# A nanobody on the strands and loops of a cupin

The binder, a nanobody, covered a set of strands and adjoining loops on a cupin domain-containing protein from Rhodobacterales. This surface was rich in acidic side chains, interspersed with hydrophobic patches and a few basic residues. Every structure and binding outcome described here came from prediction, and none was measured.

Target sequence: MSFIKFVDQNPDAVEKNIQDDILEGNPKQFSWMMYDGHQQAIRSGIWDSTAGKFTAVMDGIVEFCHILQGSATIKTSDGNSYDVAAGDAFVMNAGLETEWTVDNYIKKHFVIVSVDNLPPHDGK

Starting nanobody: ELQLVESGGGLVQAGGSLTVSCAASGFSFSLYSMHWSRQAPGKERELVATIYKSGSTIYADTVKGRFTISRDNAKNTLYLQMNSLKPEDTAMYYCARKRSNYDAPPYWGQGTQVTVSG

Co-folded model of the target and the binder:
């Protein structure tokens, strides 16, 4: 299959196991995996979260996000803070260490690329 | 193979101190963020503290100011110094390599029991 429209997909929602990531509240998070290819090196879909505060680390992945609904504040471990809301798009590069605060709700498109198995920089 | 082995748990009186440690092997320890979680009987597992590969730390509100997470990358060892212990800190303590929440479940060791009396 070479062209994949999300609206034509009907994956089951998967509740994310985030018990070890929660800092405040009781956020509930789901993902809908619309594409999973190249032996899981490239995955794309929809994710959402209810209100709460939680950590997320880009461990061996680069993630593109496009916010569909709602908002969050994302703090990075270097002390910077970023507000994101519906219509915003951004990339979280590999190794980024984040803390999310969601006051009400957020939903996003995502694409993740696993980079742990890429050749070394000089190996092409 | 990836292994995480917690140690140093035990019985301690309220107000006391204890250090638990986690020996890591089978991966490049310094390249990963690490965390401690805990689970008390009848409760859900909860995050205690995270130390990022950058060295930055974050703590759950319930332990902030009392607990200190640290790492020794030369020894592949994660530590949790627990001060001013309360009976509510009684739990099995687990160390883990922090993973993206899109990946397989976090790696946990076998845990070390901390029991705070009084």
């Amino acid at each position: 299959m070479s062209f994949i429209k999300f609206v034509d997909q009907n994956p089951d929602a998967v509740e994310k196991n985030i018990q070890d990531d929660i800092l405040e509240g009781n956020p509930k998070q789901f993902s809908w995996m619309m594409y999973d290819g190249h032996q899981q090196a490239i995955r794309s879909g929809i994710w959402d979260s209810t209100a709460g505060k939680f950590t997320a680390v880009m461990d061996g992945i680069v993630e593109f996000c496009h916010i569909l609904q709602g908002s969050a504040t994302i703090k990075t471990s270097d002390g910077n803070s970023y507000d994101v809301a519906a219509g915003d798009a951004f990339v979280m590069n590999a190794g980024l260490e984040t803390e999310w605060t969601v006051d009400n709700y957020i939903k996003k498109h995502f694409v993740i690329v696993s980079v742990d198995n890429l050749p070394p920089h000089d190996g092409k | 193979e990836l292994q995480l082995v917690e140690s140093g748990g035990g019985l301690v009186q309220a107000g006391g101190s204890l250090t638990v440690s986690c020996a890591a092997s089978g991966f490049s320890f310094s390249l990963y963020s690490m965390h401690w979680s805990r689970q008390a009987p009848g409760k859900e597992r909860e995050l205690v503290a995270t130390i990022y590969k950058s060295g930055s730390t974050i703590y759950a509100d319930t332990v902030k100011g009392r607990f200190t997470i640290s790492r020794d990358n030369a020894k592949n060892t994660l530590y949790l110094q627990m001060n001013s212990l309360k009976p509510e800190d009684t739990a099995m303590y687990y160390c883990a390599r922090k993973r993206s929440n899109y990946d397989a479940p976090p790696y946990w060791g076998q845990g070390t029991q901390v029991t705070v009396s009084g």

Residues are numbered sequentially along each chain, without an antibody numbering scheme. At the start, the nanobody's framework lay against target Asp20 and Asp21. Its first two binding loops, CDR1 and CDR2, met target Glu97, while CDR3 reached from target Asp59 to Arg43 and Phe110. Each mutant was built on and compared with the best design so far, called the reference.

## CDR3 and its neighbours

The first mutant combined Y32K and Y102L, and predicted binding was essentially unchanged. Binder Tyr32 had rested against target Asp59, whereas lysine formed salt bridges with both Asp59 and Asp116. Binder Leu102 kept the tyrosine's packing against target Phe110 and Ile112 but lost its hydrogen bonds to Glu63 and Lys108. The gain may have offset the loss. Neither edit was kept.

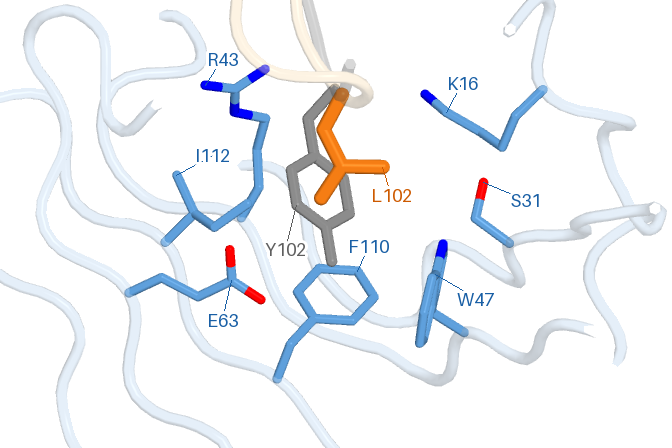
Y102L near target Glu63, Phe110 and Ile112, with the old side chain gray, the new one orange and target residues blue. Only one of the repeated predictions is pictured each time, with dashes for its possible hydrogen bonds; some don't hold up in repeat predictions, and the text doesn't count them.

With R99L and S100G, predicted affinity was far lower. Binder Arg99 had formed a salt bridge with target Asp59, and Ser100 had touched target Ile61. The mutant could not be placed reliably, so its contacts were unknown. Removing a positive charge beside an acidic loop may have been costly, as may the flexibility of glycine.

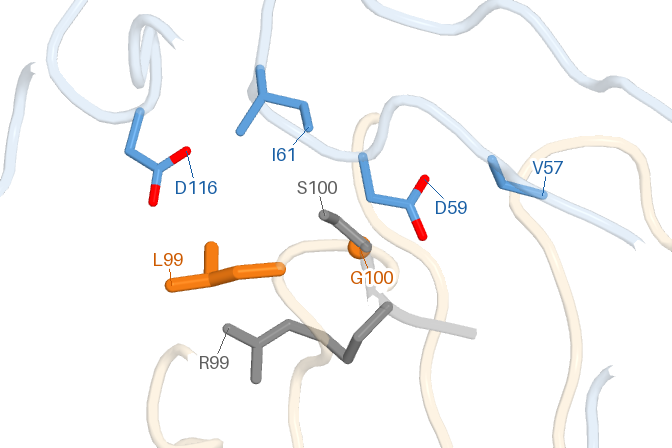
R99L and S100G beside target Val57, Asp59, Ile61 and Asp116.

The mutant carrying Y59V and K98N came out far behind in the prediction. Binder Tyr59 had only grazed target Leu23, but Lys98 had paired with target Asp21, hydrogen-bonded to Thr55 and lain against Val57. No dependable complex emerged. Short, neutral asparagine seemed the likelier cause, although the edits were not separated.

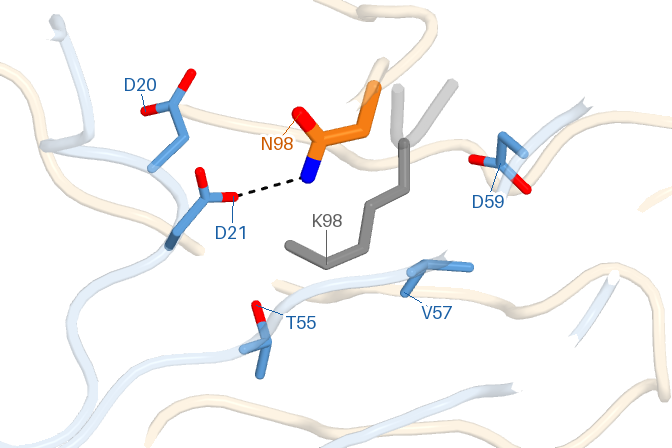
K98N among target Asp20, Asp21, Thr55 and Val57.

Y52F together with S100N was expected to enhance affinity. Binder Phe52 retained the ring's contacts with target Ser77 and Glu97 and added Val57. Binder Asn100 still touched target Ile61, and now also lay against Asp59 and hydrogen-bonded to its backbone. Binder Tyr102 gained contact with target Ile61 too. A less polar ring beside a valine and an amide with more reach than serine could each have helped. This mutant became the reference.

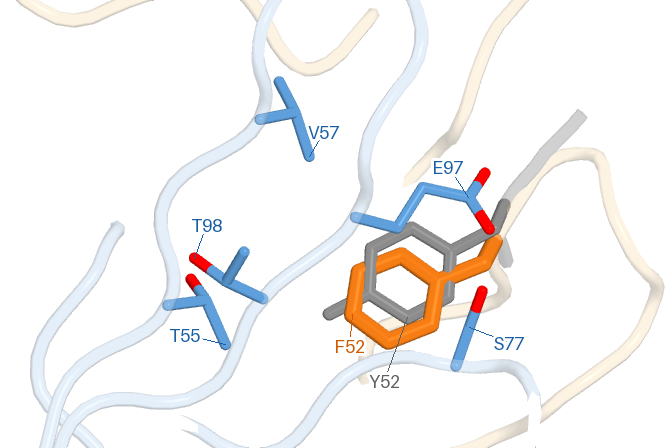
Y52F beside target Val57, Ser77 and Glu97.

## CDR2 and the surface around target Glu97

Pairing K53S with N100Y gave a mutant that ranked far lower. Binder Lys53 had bonded to target Glu97 through its backbone, which serine could in principle also do. Tyrosine, however, replaced the small amide that bonded to target Asp59 with a bulky ring. Crowding there was plausible, but there was no trustworthy structure to confirm it.

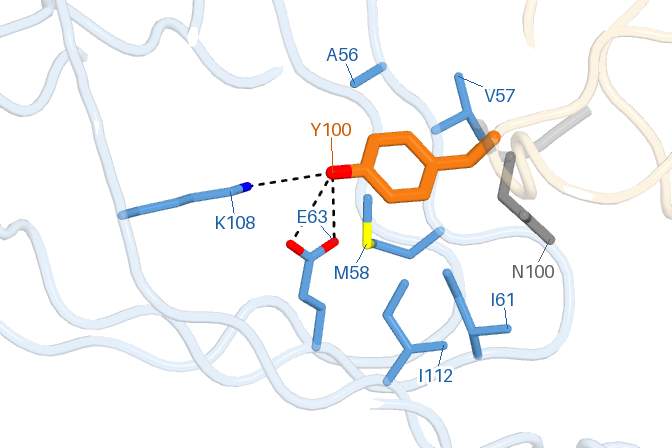
N100Y near target Val57, Met58, Ile61 and Glu63.

Predicted binding was sharply reduced by S33H and S54Y. Both binder serines had hydrogen-bonded to target Glu97, and the mutant found no well-defined position on the target. Small hydroxyl-bearing side chains can gather around a carboxylate where two rings probably could not fit.

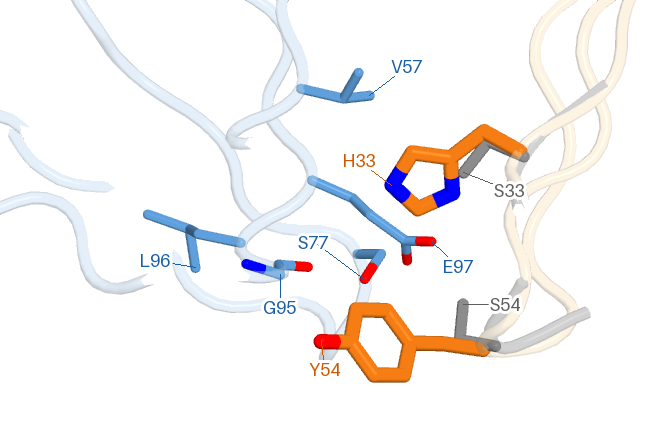
S33H and S54Y, laid onto the reference pose, near target Ser77, Gly95 and Glu97.

The triple mutant F52L, K53S and Y59H fell far behind in the prediction. It lacked the aromatic ring that had lain against target Val57, Ser77 and Glu97, and its own placement was uncertain. Binder Lys53 had contributed only a backbone bond and Tyr59 a glancing touch, so loss of the Phe52 ring was a reasonable but unproven explanation.

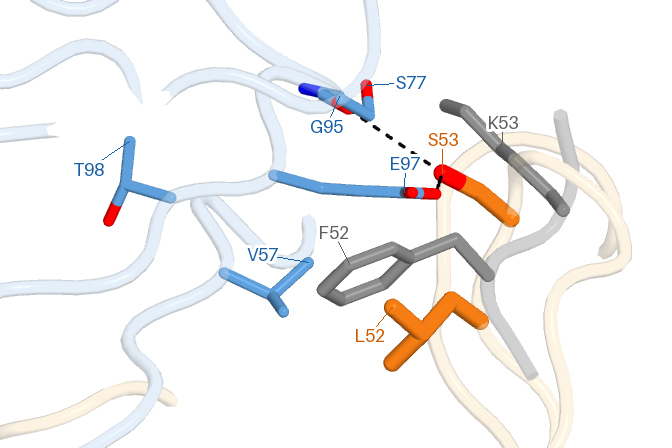
F52L and K53S beside target Val57, Ser77, Gly95 and Glu97.

For S54T with N101Q, predicted affinity was higher. Binder Ser54 had bonded to target Glu97, whereas threonine sat against Ser77 and bonded to its backbone. Binder Gln101 kept a backbone bond to target Lys16 and added packing against it. Elsewhere, binder Lys53 reached target Gly95, and binder Arg97 gained a salt bridge with target Asp59. Two slightly larger side chains may have seated the loops better. Both edits were carried forward.

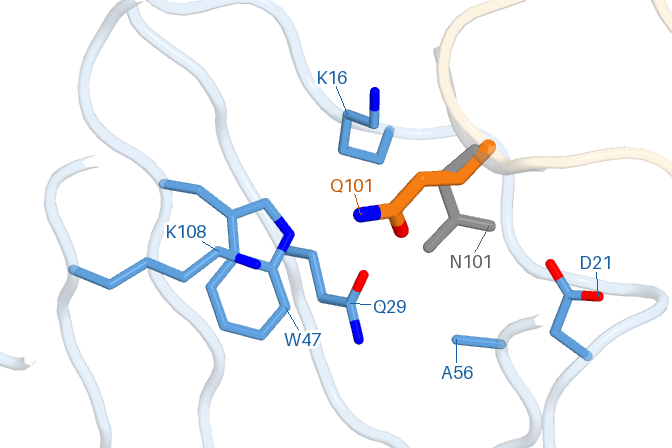
N101Q near target Lys16, Asp21, Gln29 and Ala56.

F52N, R99L and D103K together were expected to reduce affinity greatly. They removed the ring against target Ser77 and Glu97, along with the salt bridges to target Asp59 and Arg43. The new contacts could not be established, though binder Lys103 would presumably have faced the like charge of target Arg43. Any of the three edits could have contributed.

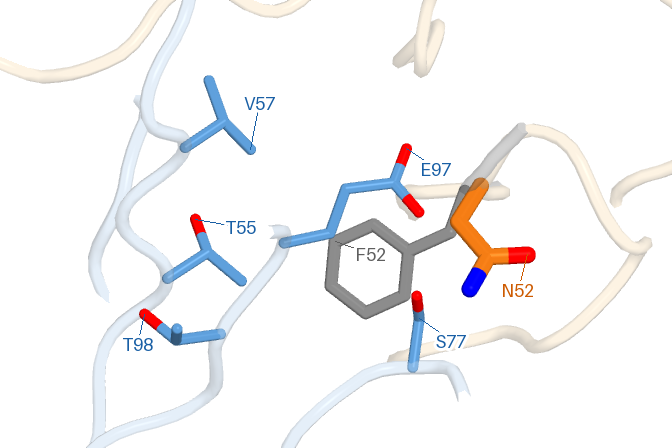
F52N, laid onto the reference pose, near target Val57, Ser77 and Glu97.

## Contacts with target Leu23, Ser77 and Asp59

The single edit I58V came out ahead in the prediction. Isoleucine had touched target Leu23 and Glu99, and valine kept only Leu23. Meanwhile, binder Asp61 gained a backbone-to-backbone hydrogen bond with target Leu23. Trimming one carbon apparently let the chains settle together, so a lost contact need not be a cost. Val58 entered the reference.

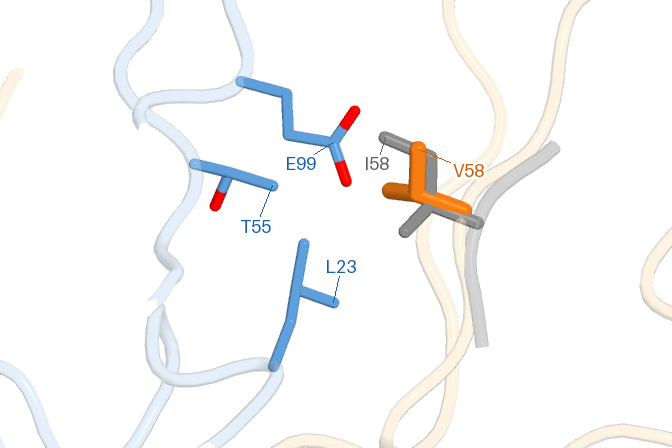
I58V beside target Leu23, Thr55 and Glu99.

The T54Y and R99K mutant ranked lower. Binder Tyr54 gave up threonine's contacts with target Ser77 and merely brushed Glu97. Binder Lys99 hardly reached target Val57 and Asp59, and the salt bridge disappeared. Charge alone seemed unable to stand in for arginine's longer reach and broad guanidinium group, although the tyrosine may have caused some or all of the drop.

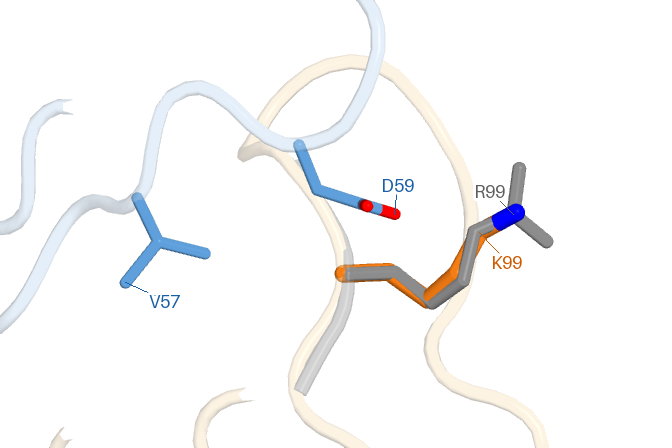
R99K beside target Val57 and Asp59.

After F52M, V58W and N100R, predicted binding was greatly reduced. No reliable arrangement of the complex was found. Methionine replaced the flat ring against target Val57, while much larger side chains arrived beside target Leu23 and Asp59. Poor fit probably outweighed any attraction between the new arginine and the acidic surface.

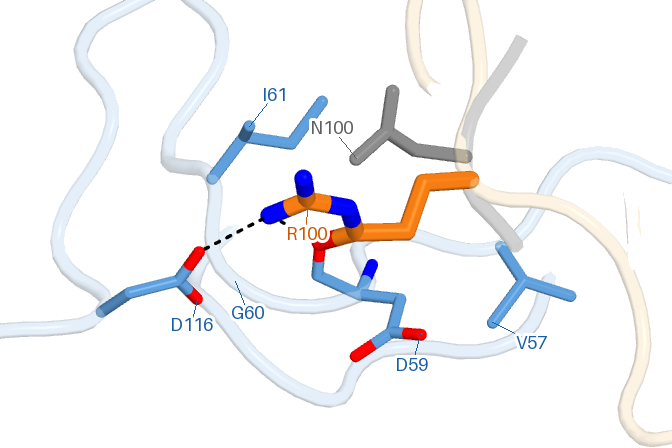
N100R near target Asp59, Ile61 and Asp116.

K53A combined with T54S ranked far below the reference. Binder Ala53 kept the backbone bond to target Glu97 but lost lysine's packing there and its bond to Gly95. Binder Ser54 left target Ser77 and bonded to Glu97. The loop's hold thus narrowed toward one target residue, which may have contributed, though the contacts did not clearly explain so large a fall.

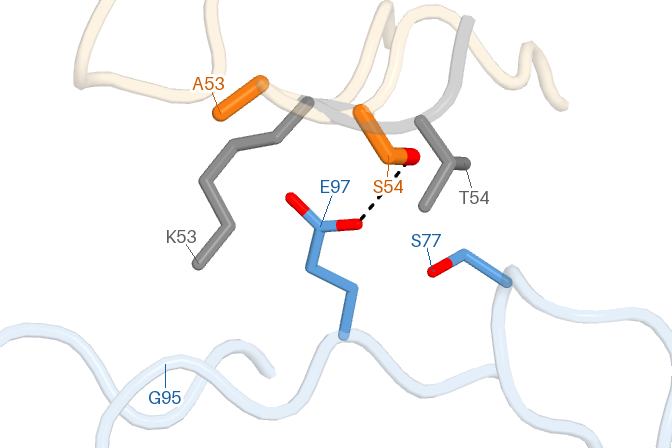
K53A and T54S beside target Ser77, Gly95 and Glu97.

With S28T, T54S and P105D, predicted affinity stayed about level. Binder positions 28 and 105 made no consistent target contact before or after. This time binder Ser54 bonded to both target Ser77 and Glu97, and binder Ser56 touched Ser77, although Lys53 lost its bond to target Gly95. Serine at 54 was therefore tolerable in this setting, suggesting that the preceding fall involved alanine or the combination. The reference stayed as it was.

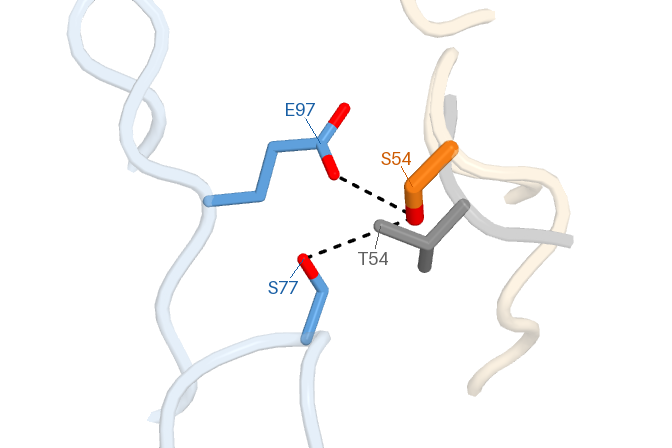
T54S with target Ser77 and Glu97.

Predicted binding improved with K53S, T57A and P105N. Binder Ser53 gave up lysine's bond to target Gly95 but held Glu97 through both backbone and side chain, which alanine could not do. Binder positions 57 and 105 had no lasting target contact, while Arg99 gained a bond to the backbone of target Asp59 and a salt bridge with Asp116. The serine hydroxyl was a plausible contributor, though it was never tested alone. All three edits were kept, and the earlier losses involving K53S now seemed more likely to reflect its companion edits or setting.

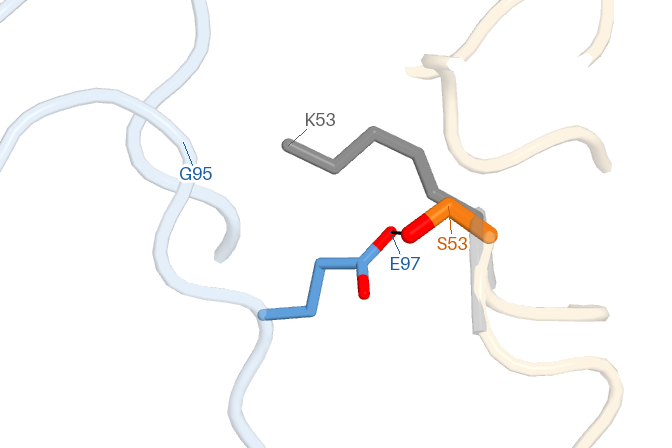
K53S beside target Gly95 and Glu97.

## The CDR3 tip near target Glu63

Q101N left predicted binding about the same. Both residues made a backbone bond to target Lys16. The shorter asparagine traded a bond with target Glu63 for one to the backbone of Thr55 and packing against Ala56, while binder Tyr102 lost its backbone bond to target Arg43. These changes appeared to balance, and the reference retained Gln101.

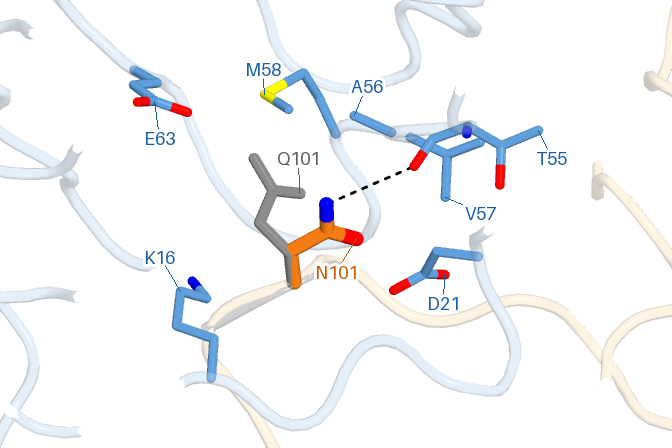
Q101N among target Lys16, Thr55, Ala56 and Glu63.

The S33H and Y102N mutant came out far behind in the prediction. Binder Ser33 had bonded to target Glu97. Binder Tyr102 had covered target Ile61, Phe110 and Ile112 while bonding to Glu63 and Lys108. The mutant had no credible placement. Asparagine probably suited that hydrophobic patch less well than tyrosine or leucine, but S33H had also appeared in an earlier large loss, so the cause remained unresolved.

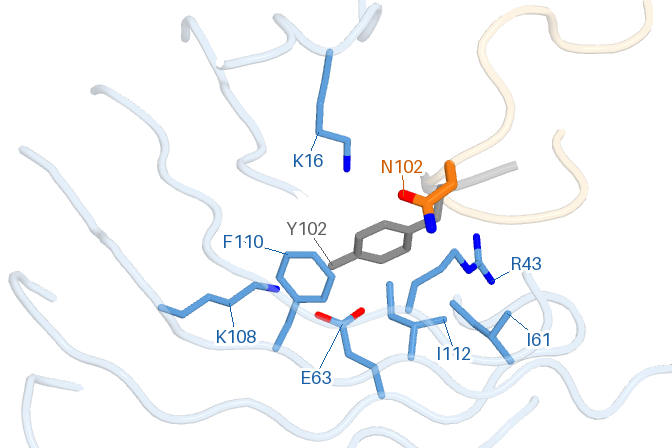
Y102N near target Ile61, Glu63, Lys108, Phe110 and Ile112.

## The whole interface

The best design carried Y52F, K53S, S54T, T57A, I58V, S100N, N101Q and P105N. It ranked far higher than the start in predicted binding, and its interface was modelled with confidence.

Final nanobody: ELQLVESGGGLVQAGGSLTVSCAASGFSFSLYSMHWSRQAPGKERELVATIFSTGSAVYADTVKGRFTISRDNAKNTLYLQMNSLKPEDTAMYYCARKRNQYDANPYWGQGTQVTVSG

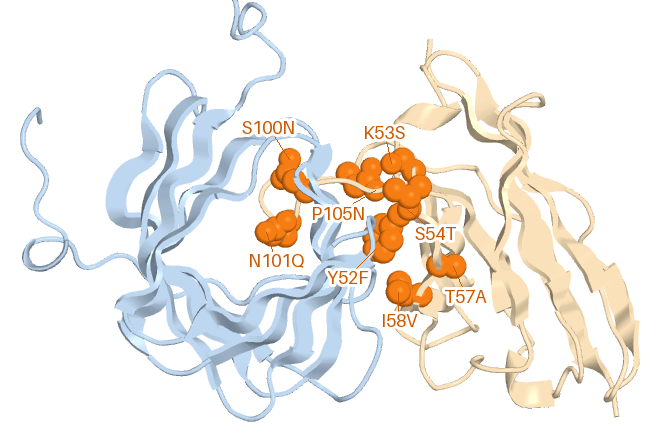
The final complex, with the target pale blue, the binder pale orange and side chains that differ from the start as orange spheres.

The predictions favored a CDR3 whose charges matched the target's: binder Lys98 against target Asp21, Arg97 and Arg99 against target Asp59, and Asp103 against target Arg43. They also favored a compact amide at binder position 100, either amide at 101, and hydrophobic bulk at 102 over target Phe110 and Ile112. The framework contacts around target Asp20 persisted, but those positions were never edited.

Around target Glu97 and Ser77, the favored binder had an aromatic ring at 52 and small hydroxyl-bearing residues at 33, 53 and 54, with a modest hydrophobic residue at 58 for target Leu23. Most of this evidence came from combined edits. Within that limit, the predictions argued against bulky replacements at binder positions 33, 54, 58 and 100, against losing the ring at 52, and against removing or reversing the paired charges of CDR3.